# A nanobody against a TrkA-C domain from Prevotellaceae

The site on this TrkA-C domain-containing protein from Prevotellaceae posed a problem of mixed chemistry. Hydrophobic side chains on short helices lay beside exposed backbone groups, a glutamate, a lysine and arginines. A binder had to cover the greasy surface without burying polar groups that had no partner.

Target sequence: MSSSWFIVLGEMSVLFICLYWYLQHNHERKFAVVIEHDSIEGLTLGKVEELISRRFVVREIRLADSSNCIVHPDDDTVLHHGDHLLIQARPHEIEPIIAFLGQRENTTK

Starting nanobody: QVQLQESGGGLVQPGGSLRLSCAASGTTISLNIMGWYRQAPGKERELVASINSHGVAVYAESVEGRFTISRDNVKNTLYLQMNSLKPEDTAMYYCRDFNTDSWGQGTQVTVSS

Here is the predicted structure of the unmutated complex.
Amino acid sequence: MSSSWFIVLGEMSVLFICLYWYLQHNHERKFAVVIEHDSIEGLTLGKVEELISRRFVVREIRLADSSNCIVHPDDDTVLHHGDHLLIQARPHEIEPIIAFLGQRENTTK
Amino acid sequence: QVQLQESGGGLVQPGGSLRLSCAASGTTISLNIMGWYRQAPGKERELVASINSHGVAVYAESVEGRFTISRDNVKNTLYLQMNSLKPEDTAMYYCRDFNTDSWGQGTQVTVSS
Repeated sequence: MSSSWFIVLGEMSVLFICLYWYLQHNHERKFAVVIEHDSIEGLTLGKVEELISRRFVVREIRLADSSNCIVHPDDDTVLHHGDHLLIQARPHEIEPIIAFLGQRENTTK
Repeated sequence: QVQLQESGGGLVQPGGSLRLSCAASGTTISLNIMGWYRQAPGKERELVASINSHGVAVYAESVEGRFTISRDNVKNTLYLQMNSLKPEDTAMYYCRDFNTDSWGQGTQVTVSS
């Protein structure tokens, strides 16, 4: 009977590992991006959301002059070089979004 | 006056390949964000791929791994290489310059056996 318990525990461990990876894959994460590409300068948030073709939400924008933060920015908000965007997206979408817009905040120069 | 002229569409069998071209004049595409859209009959126009001025590309999930956006800065021409084509890729394909808000007239891609 003790060997039956080890088999059950092993199967449950695999199921928990698979569930954990599934949840991590699909759980939305918050991350920050600094706008560093000149072609983004002057575009509206709505246009940028359209051109990336991924599901994500911009939660906040910290303006490059650092004096103001826009919470829940609307689609008409104009983006500028040096703006910091707080974005919420699924894990597999994070790297494409960062690469297109600029640089992840904790790697800024 | 910005002009975008698409070409390279046609009829192709499933699993086949096509390369679309978008010749641009009146704009320098290497400085801009460029993209390809498509519109299937009875559906809304959707973005297929975009490329920024630094050569970084983003793709719709439905085409990732099969389509490649690129450009030739000397010829001022944008490309879309479409591989492993499926019937659901059948659509009119449009070129867009996001910074000038300019569109081409479209080129038809039909994937049918």

All structures and changes in binding came from computation, and none was measured. Residues were numbered sequentially along each chain, without an antibody numbering scheme. Every mutation was in the binder, and each variant was built on and compared with the baseline, the best design up to that point.

## CDR2 and its neighbouring loops

Assessment of L31T, I51Y, V56I and Y59S together placed predicted binding above the starting design. The mutated positions kept their contacts: binder Thr31 and Tyr51 grazed target Ser39 and Phe100 respectively, Ile56 lay against target Ala99 and Phe100, and Ser59 held a backbone hydrogen bond to target Arg54. Elsewhere, binder Tyr37 gained packing against target Glu50, and binder Ser50 against target Leu51. The fit may have tightened, but no single mutation could be credited. All four entered the baseline.

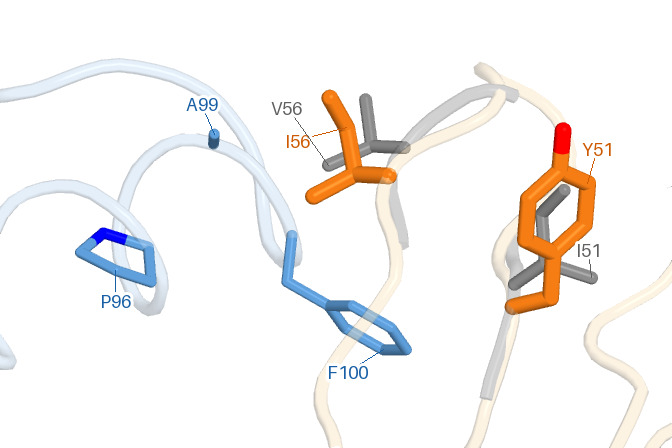
V56I and I51Y near target Pro96, Ala99 and Phe100, with old side chains in gray, new ones in orange and target residues in blue. Throughout, dashed lines are the polar contacts of just the one model drawn; only those that persist from model to model count as bonds in the text.

With I33F, I56V, S59Y and N99F in place, predicted binding fell sharply, and the complex could not be modelled reliably. Binder Ile33 had nestled among target Ser39, Ile40, Leu51 and Phe100, while Asn99 had hydrogen-bonded to the backbone of target Ser39. Val56 and Tyr59 had both been accommodated at the start, so suspicion fell on the phenylalanines: one may have crowded its site, and the other could not replace a polar side chain.

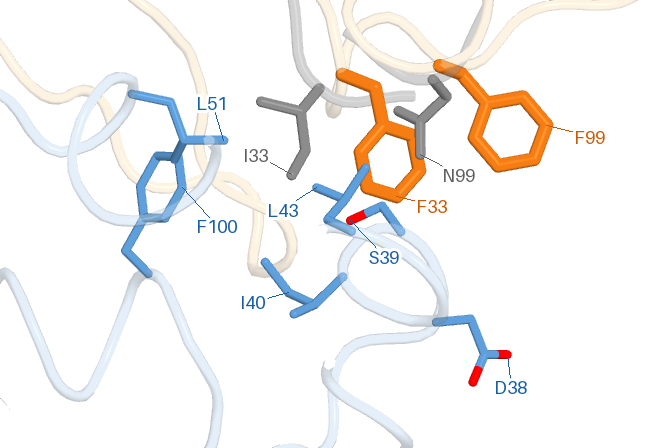
I33F and N99F laid onto the baseline pose, near target Ser39, Ile40, Leu51 and Phe100.

The predicted affinity of the H54D, S59Y, N99R and D101N variant sank below the baseline. Binder Asp54 added a hydrogen bond to the existing packing against target His37, and Tyr59 kept the backbone bond to target Arg54. However, CDR3 lost its hydrogen bond from position 99 to target Ser39 and its salt bridge from position 101 to target Lys47. Binder Tyr37 also stopped packing against target Glu50. These losses plausibly outweighed the new bond.

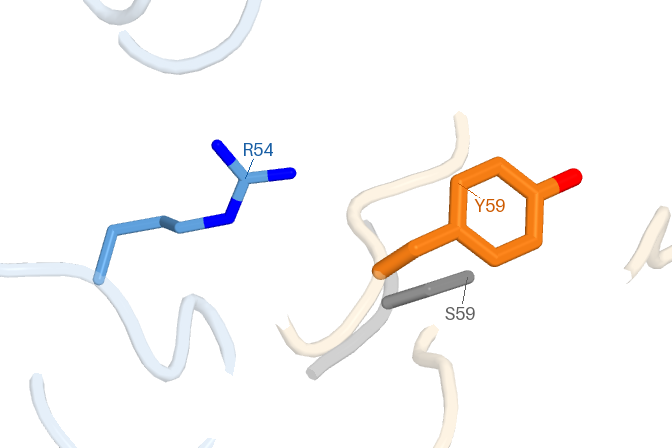
S59Y beside target Arg54.

For I56M, computed binding to the target was lower. Binder Ile56 had touched both target Ala99 and Phe100, whereas methionine reached only Ala99, and the packing of binder Tyr37 against target Glu50 again disappeared. A compact, branched side chain seemed to cover this helix surface better than a long, flexible one.

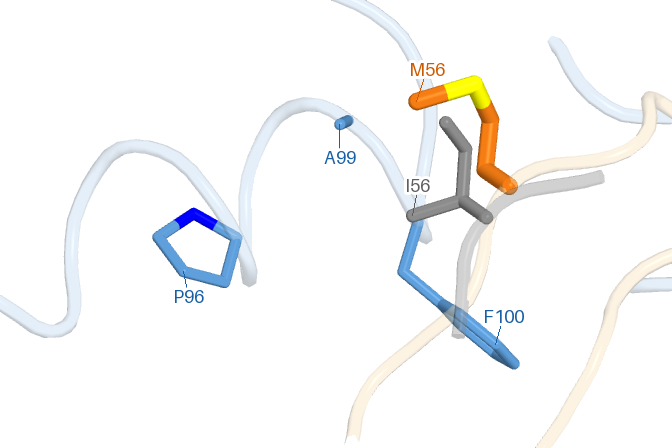
I56M near target Pro96, Ala99 and Phe100.

## The surface around target Leu51 and Ser39

With S50Q, H54R, R96P and F98W, predicted binding weakened greatly, leaving no trustworthy model of the complex. Binder Ser50 had hydrogen-bonded to the backbone of target Leu51, Phe98 had rested on that leucine, and His54 had lain against target His37. All three grew larger and may have pushed the surfaces apart. Proline removed binder Arg96's salt bridge to target Glu50 and could also have distorted the base of CDR3.

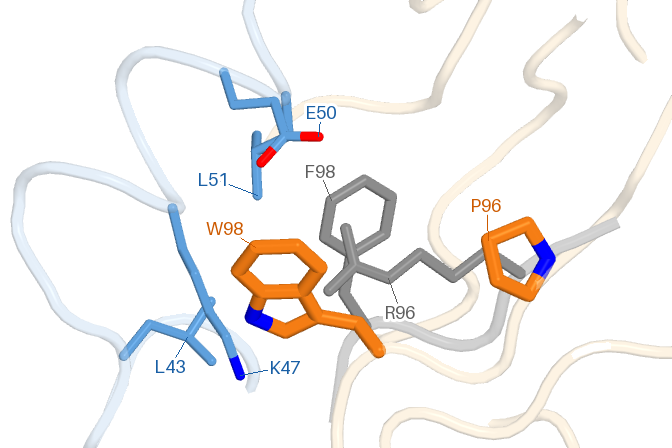
F98W and R96P laid onto the baseline pose, near target Leu43, Lys47, Glu50 and Leu51.

Assessment of T31V, N52Q, S53T and R96N put predicted binding far below the baseline, with no dependable bound arrangement. Binder Thr31 had been peripheral, but Asn52 had hydrogen-bonded to the backbone of target Phe100, and binder Ser53 to target Ser39. Even conservative additions of a single carbon could have misaligned these bonds. Binder Arg96 lost its charge at the same time, so the cause remained unresolved.

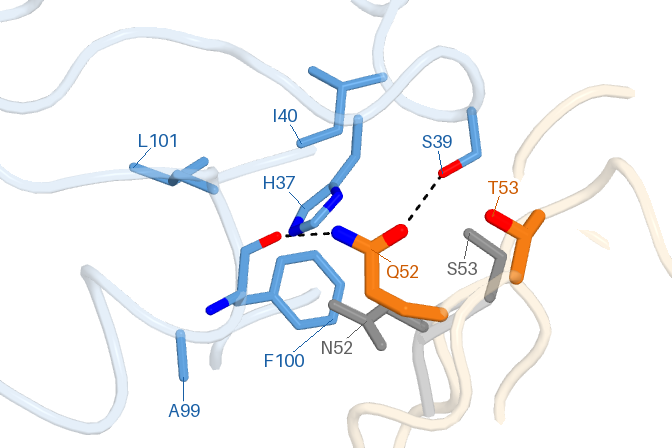
N52Q and S53T near target His37, Ser39, Ile40 and Phe100.

With I33K, S50N, N52Q and N99L in place, modelled binding dropped steeply, and the nanobody's position became uncertain. Lysine put a charge where binder Ile33 had met largely hydrophobic target residues, which was likely costly. The other mutations altered the side chains that had hydrogen-bonded to the target backbone at Leu51, Phe100 and Ser39.

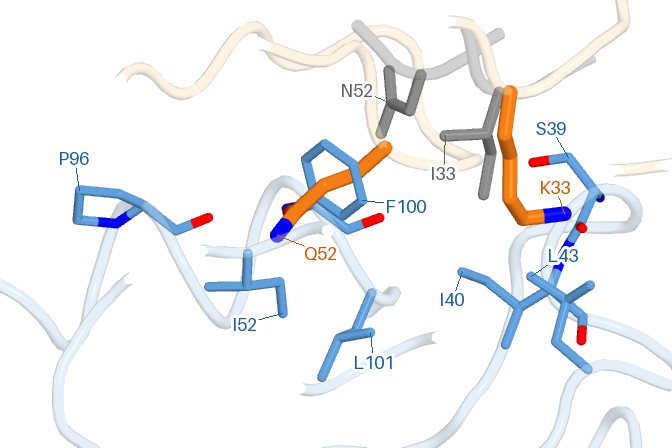
I33K and N52Q laid onto the baseline pose, near target Ser39, Ile40, Leu43 and Phe100.

The predicted affinity of the Y51D, S53Q, V58T and F98K variant fell well short of the baseline, and no convincing complex emerged. Binder Val58 had packed against target Ile52 and Phe100, and Phe98 against target Leu51. Making these positions polar or charged probably spoiled that hydrophobic cover. Losing the ring at binder position 51, or lengthening binder Ser53 beside target Ser39, may also have contributed.

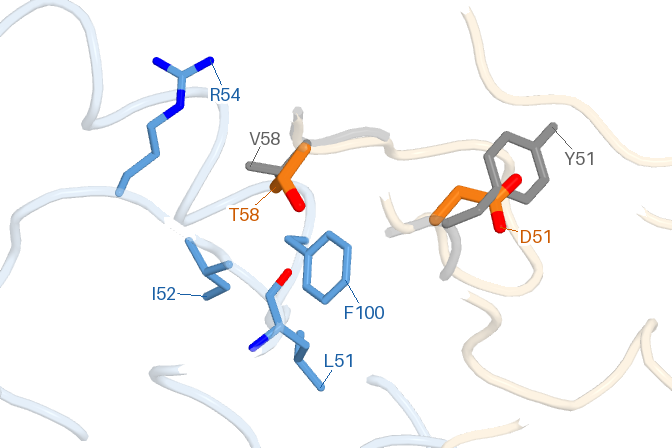
V58T and Y51D laid onto the baseline pose, near target Leu51, Ile52, Arg54 and Phe100.

## CDR2 along the helix bearing target Phe100

For V58F, predicted binding was much higher. Binder Val58 had reached only target Ile52 and Phe100, while the ring also met target Arg54, Pro96 and Ile97. It apparently filled a mostly hydrophobic recess that valine had left partly empty. The gain came despite the loss of binder Arg96's salt bridge to target Glu50, of binder Leu47's packing on target Ser53, and of binder Ser50's packing on target Phe100. V58F joined the baseline.

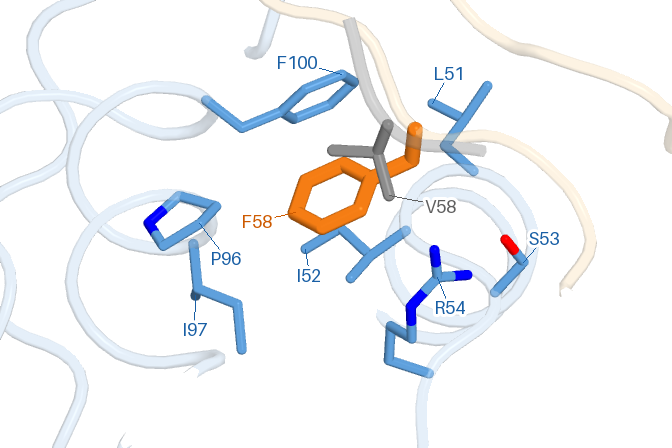
V58F among target Ile52, Arg54, Pro96, Ile97 and Phe100.

With N52E, computed binding weakened severely, and the complex could no longer be placed with confidence. Binder Asn52 had both touched target Phe100 and hydrogen-bonded to its backbone. Glutamate was longer and could not donate a hydrogen bond, so it probably forced a poorly compensated charge against the hydrophobic helix.

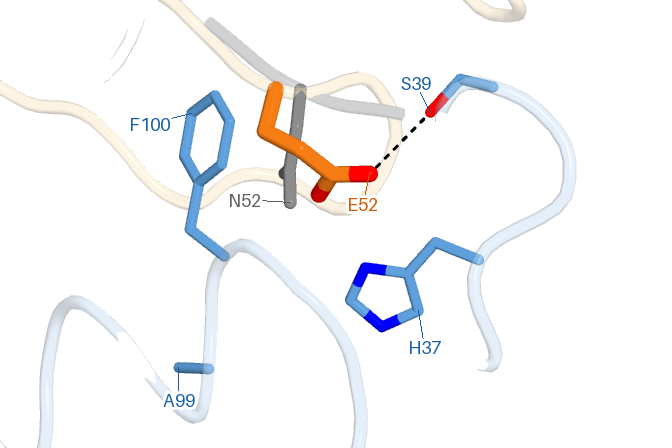
N52E near target His37, Ser39, Ala99 and Phe100.

Assessment of N52S left predicted binding about level with the baseline. Binder Ser52 still touched target Phe100 but lacked the backbone hydrogen bond, while binder Leu47 gained contact with target Glu50. The bond therefore looked dispensable when the replacement was small and polar. The baseline kept Asn52.

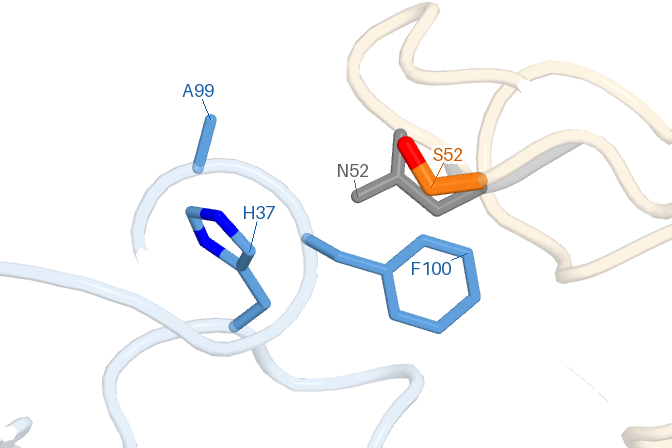
N52S near target His37, Ala99 and Phe100.

With F58Y in place, predicted binding fell a long way. Binder Tyr58 retained the contacts with target Ile52, Arg54, Pro96 and Phe100 but lost Ile97. The return of binder Arg96's salt bridge to target Glu50 did not compensate. The added hydroxyl probably did not suit the recess, either displacing the ring or being buried without a partner.

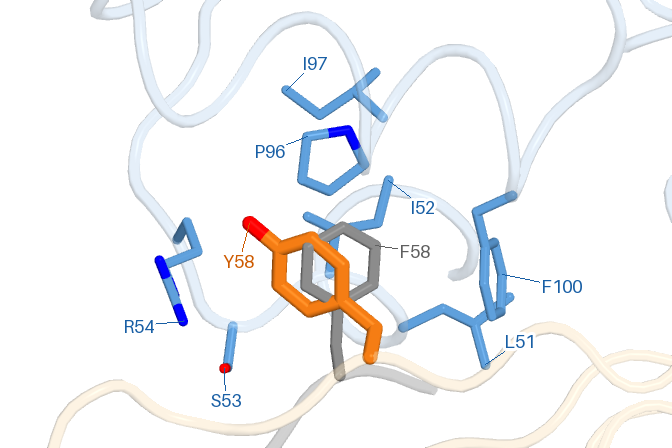
F58Y among target Ile52, Arg54, Pro96, Ile97 and Phe100.

The I56P variant's predicted affinity sank far below the baseline, without a credible binding geometry. Proline removed the branched side chain that had covered target Ala99 and Phe100. Its constrained backbone and missing amide hydrogen may also have reshaped CDR2 close to binder Phe58.

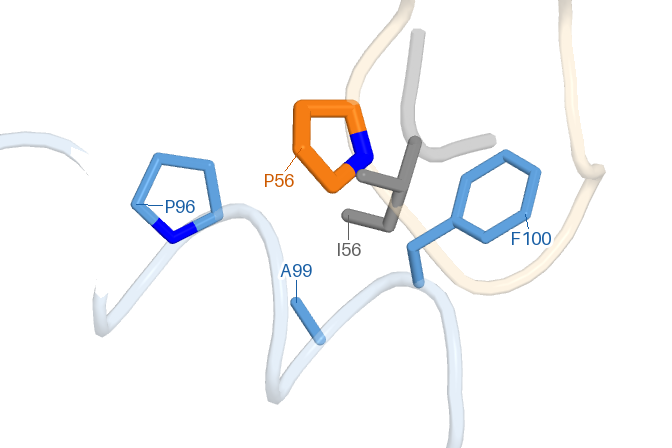
I56P near target Pro96, Ala99 and Phe100.

## The flanks of CDR2

For S53T, F58Y, S59Y and F98W, computed binding was much lower, and the bound orientation was unresolved. F58Y had been damaging alone and might have been sufficient here. Added bulk at binder position 53, facing target Ser39, and at position 98, facing target Leu51, could have compounded it.

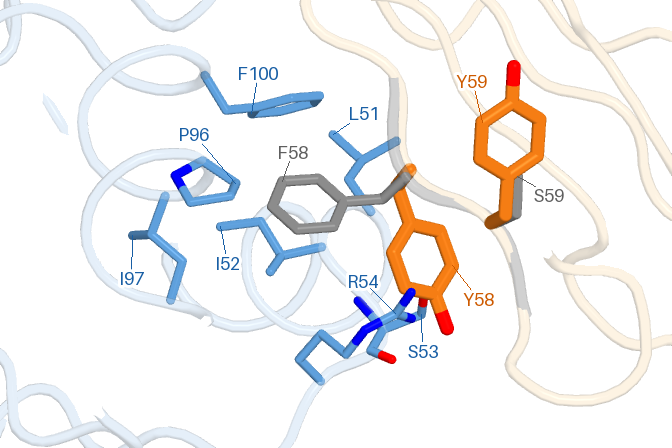
F58Y and S59Y laid onto the baseline pose, near target Ile52, Arg54, Ile97 and Phe100.

With S59E, predicted binding held roughly steady. Binder Glu59 kept the hydrogen bond to target Arg54 and formed no salt bridge. Serine, tyrosine and glutamate had each supported this bond, as expected for a contact made through the binder's backbone. Ser59 stayed in the baseline.

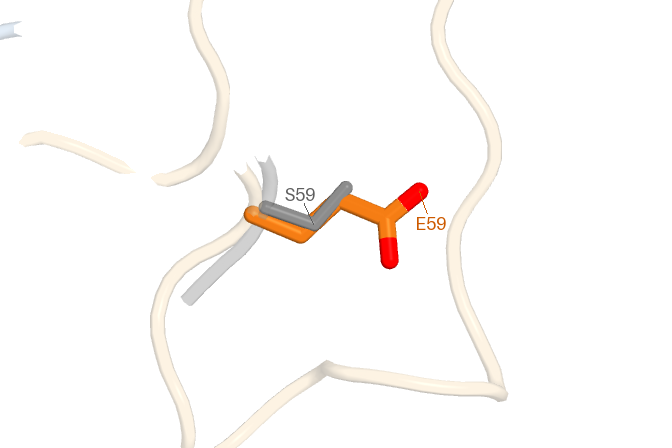
S59E, with no target residue close enough to be drawn.

Assessment of N52L placed predicted binding far below the baseline. Binder Leu52 gave up the backbone hydrogen bond and packed against target Ser39 and Ile40 as well as Phe100. Binder Leu47 regained contact with target Ser53, and binder Arg96 its salt bridge. However, binder Ile33 lost target Phe100, Ile56 lost target Ala99, and Asn99 lost its bond to target Ser39. Since serine had been tolerated without the hydrogen bond, the likelier cause was leucine's nonpolar bulk displacing its neighbours.

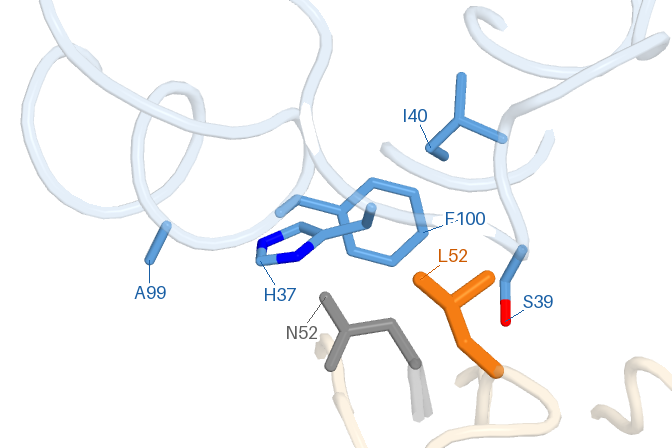
N52L near target His37, Ser39, Ile40, Ala99 and Phe100.

## The interface as a whole

The best design carried L31T, I51Y, V56I, V58F and Y59S. Its predicted binding was far better than that of the starting nanobody, and its interface was modelled with moderate confidence.

Final nanobody: QVQLQESGGGLVQPGGSLRLSCAASGTTISTNIMGWYRQAPGKERELVASYNSHGIAFSAESVEGRFTISRDNVKNTLYLQMNSLKPEDTAMYYCRDFNTDSWGQGTQVTVSS

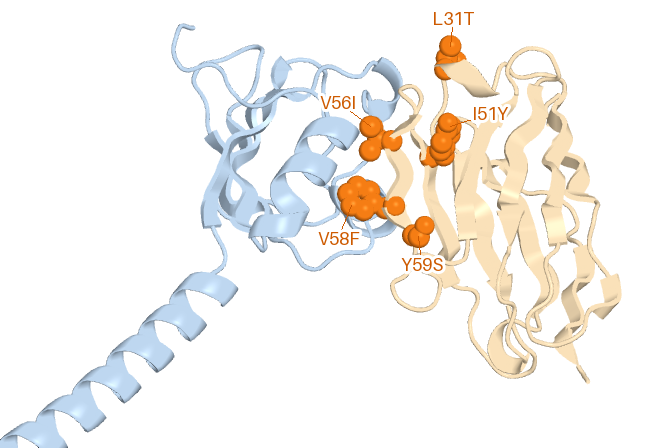
The final complex, with the target in pale blue, the binder in pale orange and side chains that differ from the start as orange spheres.

The predictions favored a closely fitted hydrophobic core around target Phe100. The clearest preference was for phenylalanine at binder position 58, reaching target Ile52, Pro96 and Ile97. Position 56 suited a branched hydrophobic residue such as isoleucine, position 52 needed a small, neutral, polar one such as asparagine or serine, and position 59 appeared permissive.

The favored design also kept binder Ile33 and Phe98 over target Leu51, hydrogen bonds from binder Ser50, Ser53 and Asn99, and the salt bridge from binder Asp101 to target Lys47, although these positions were changed only in combinations. Its framework contributed too, with Tyr37, Glu61 and Glu64 pairing with target Glu50, Arg90 and Arg54 respectively.

The predictions argued against a hydroxyl on the ring at binder position 58, methionine or proline at 56, and glutamate or leucine at 52. They also discouraged giving up core packing to gain the salt bridge to target Glu50.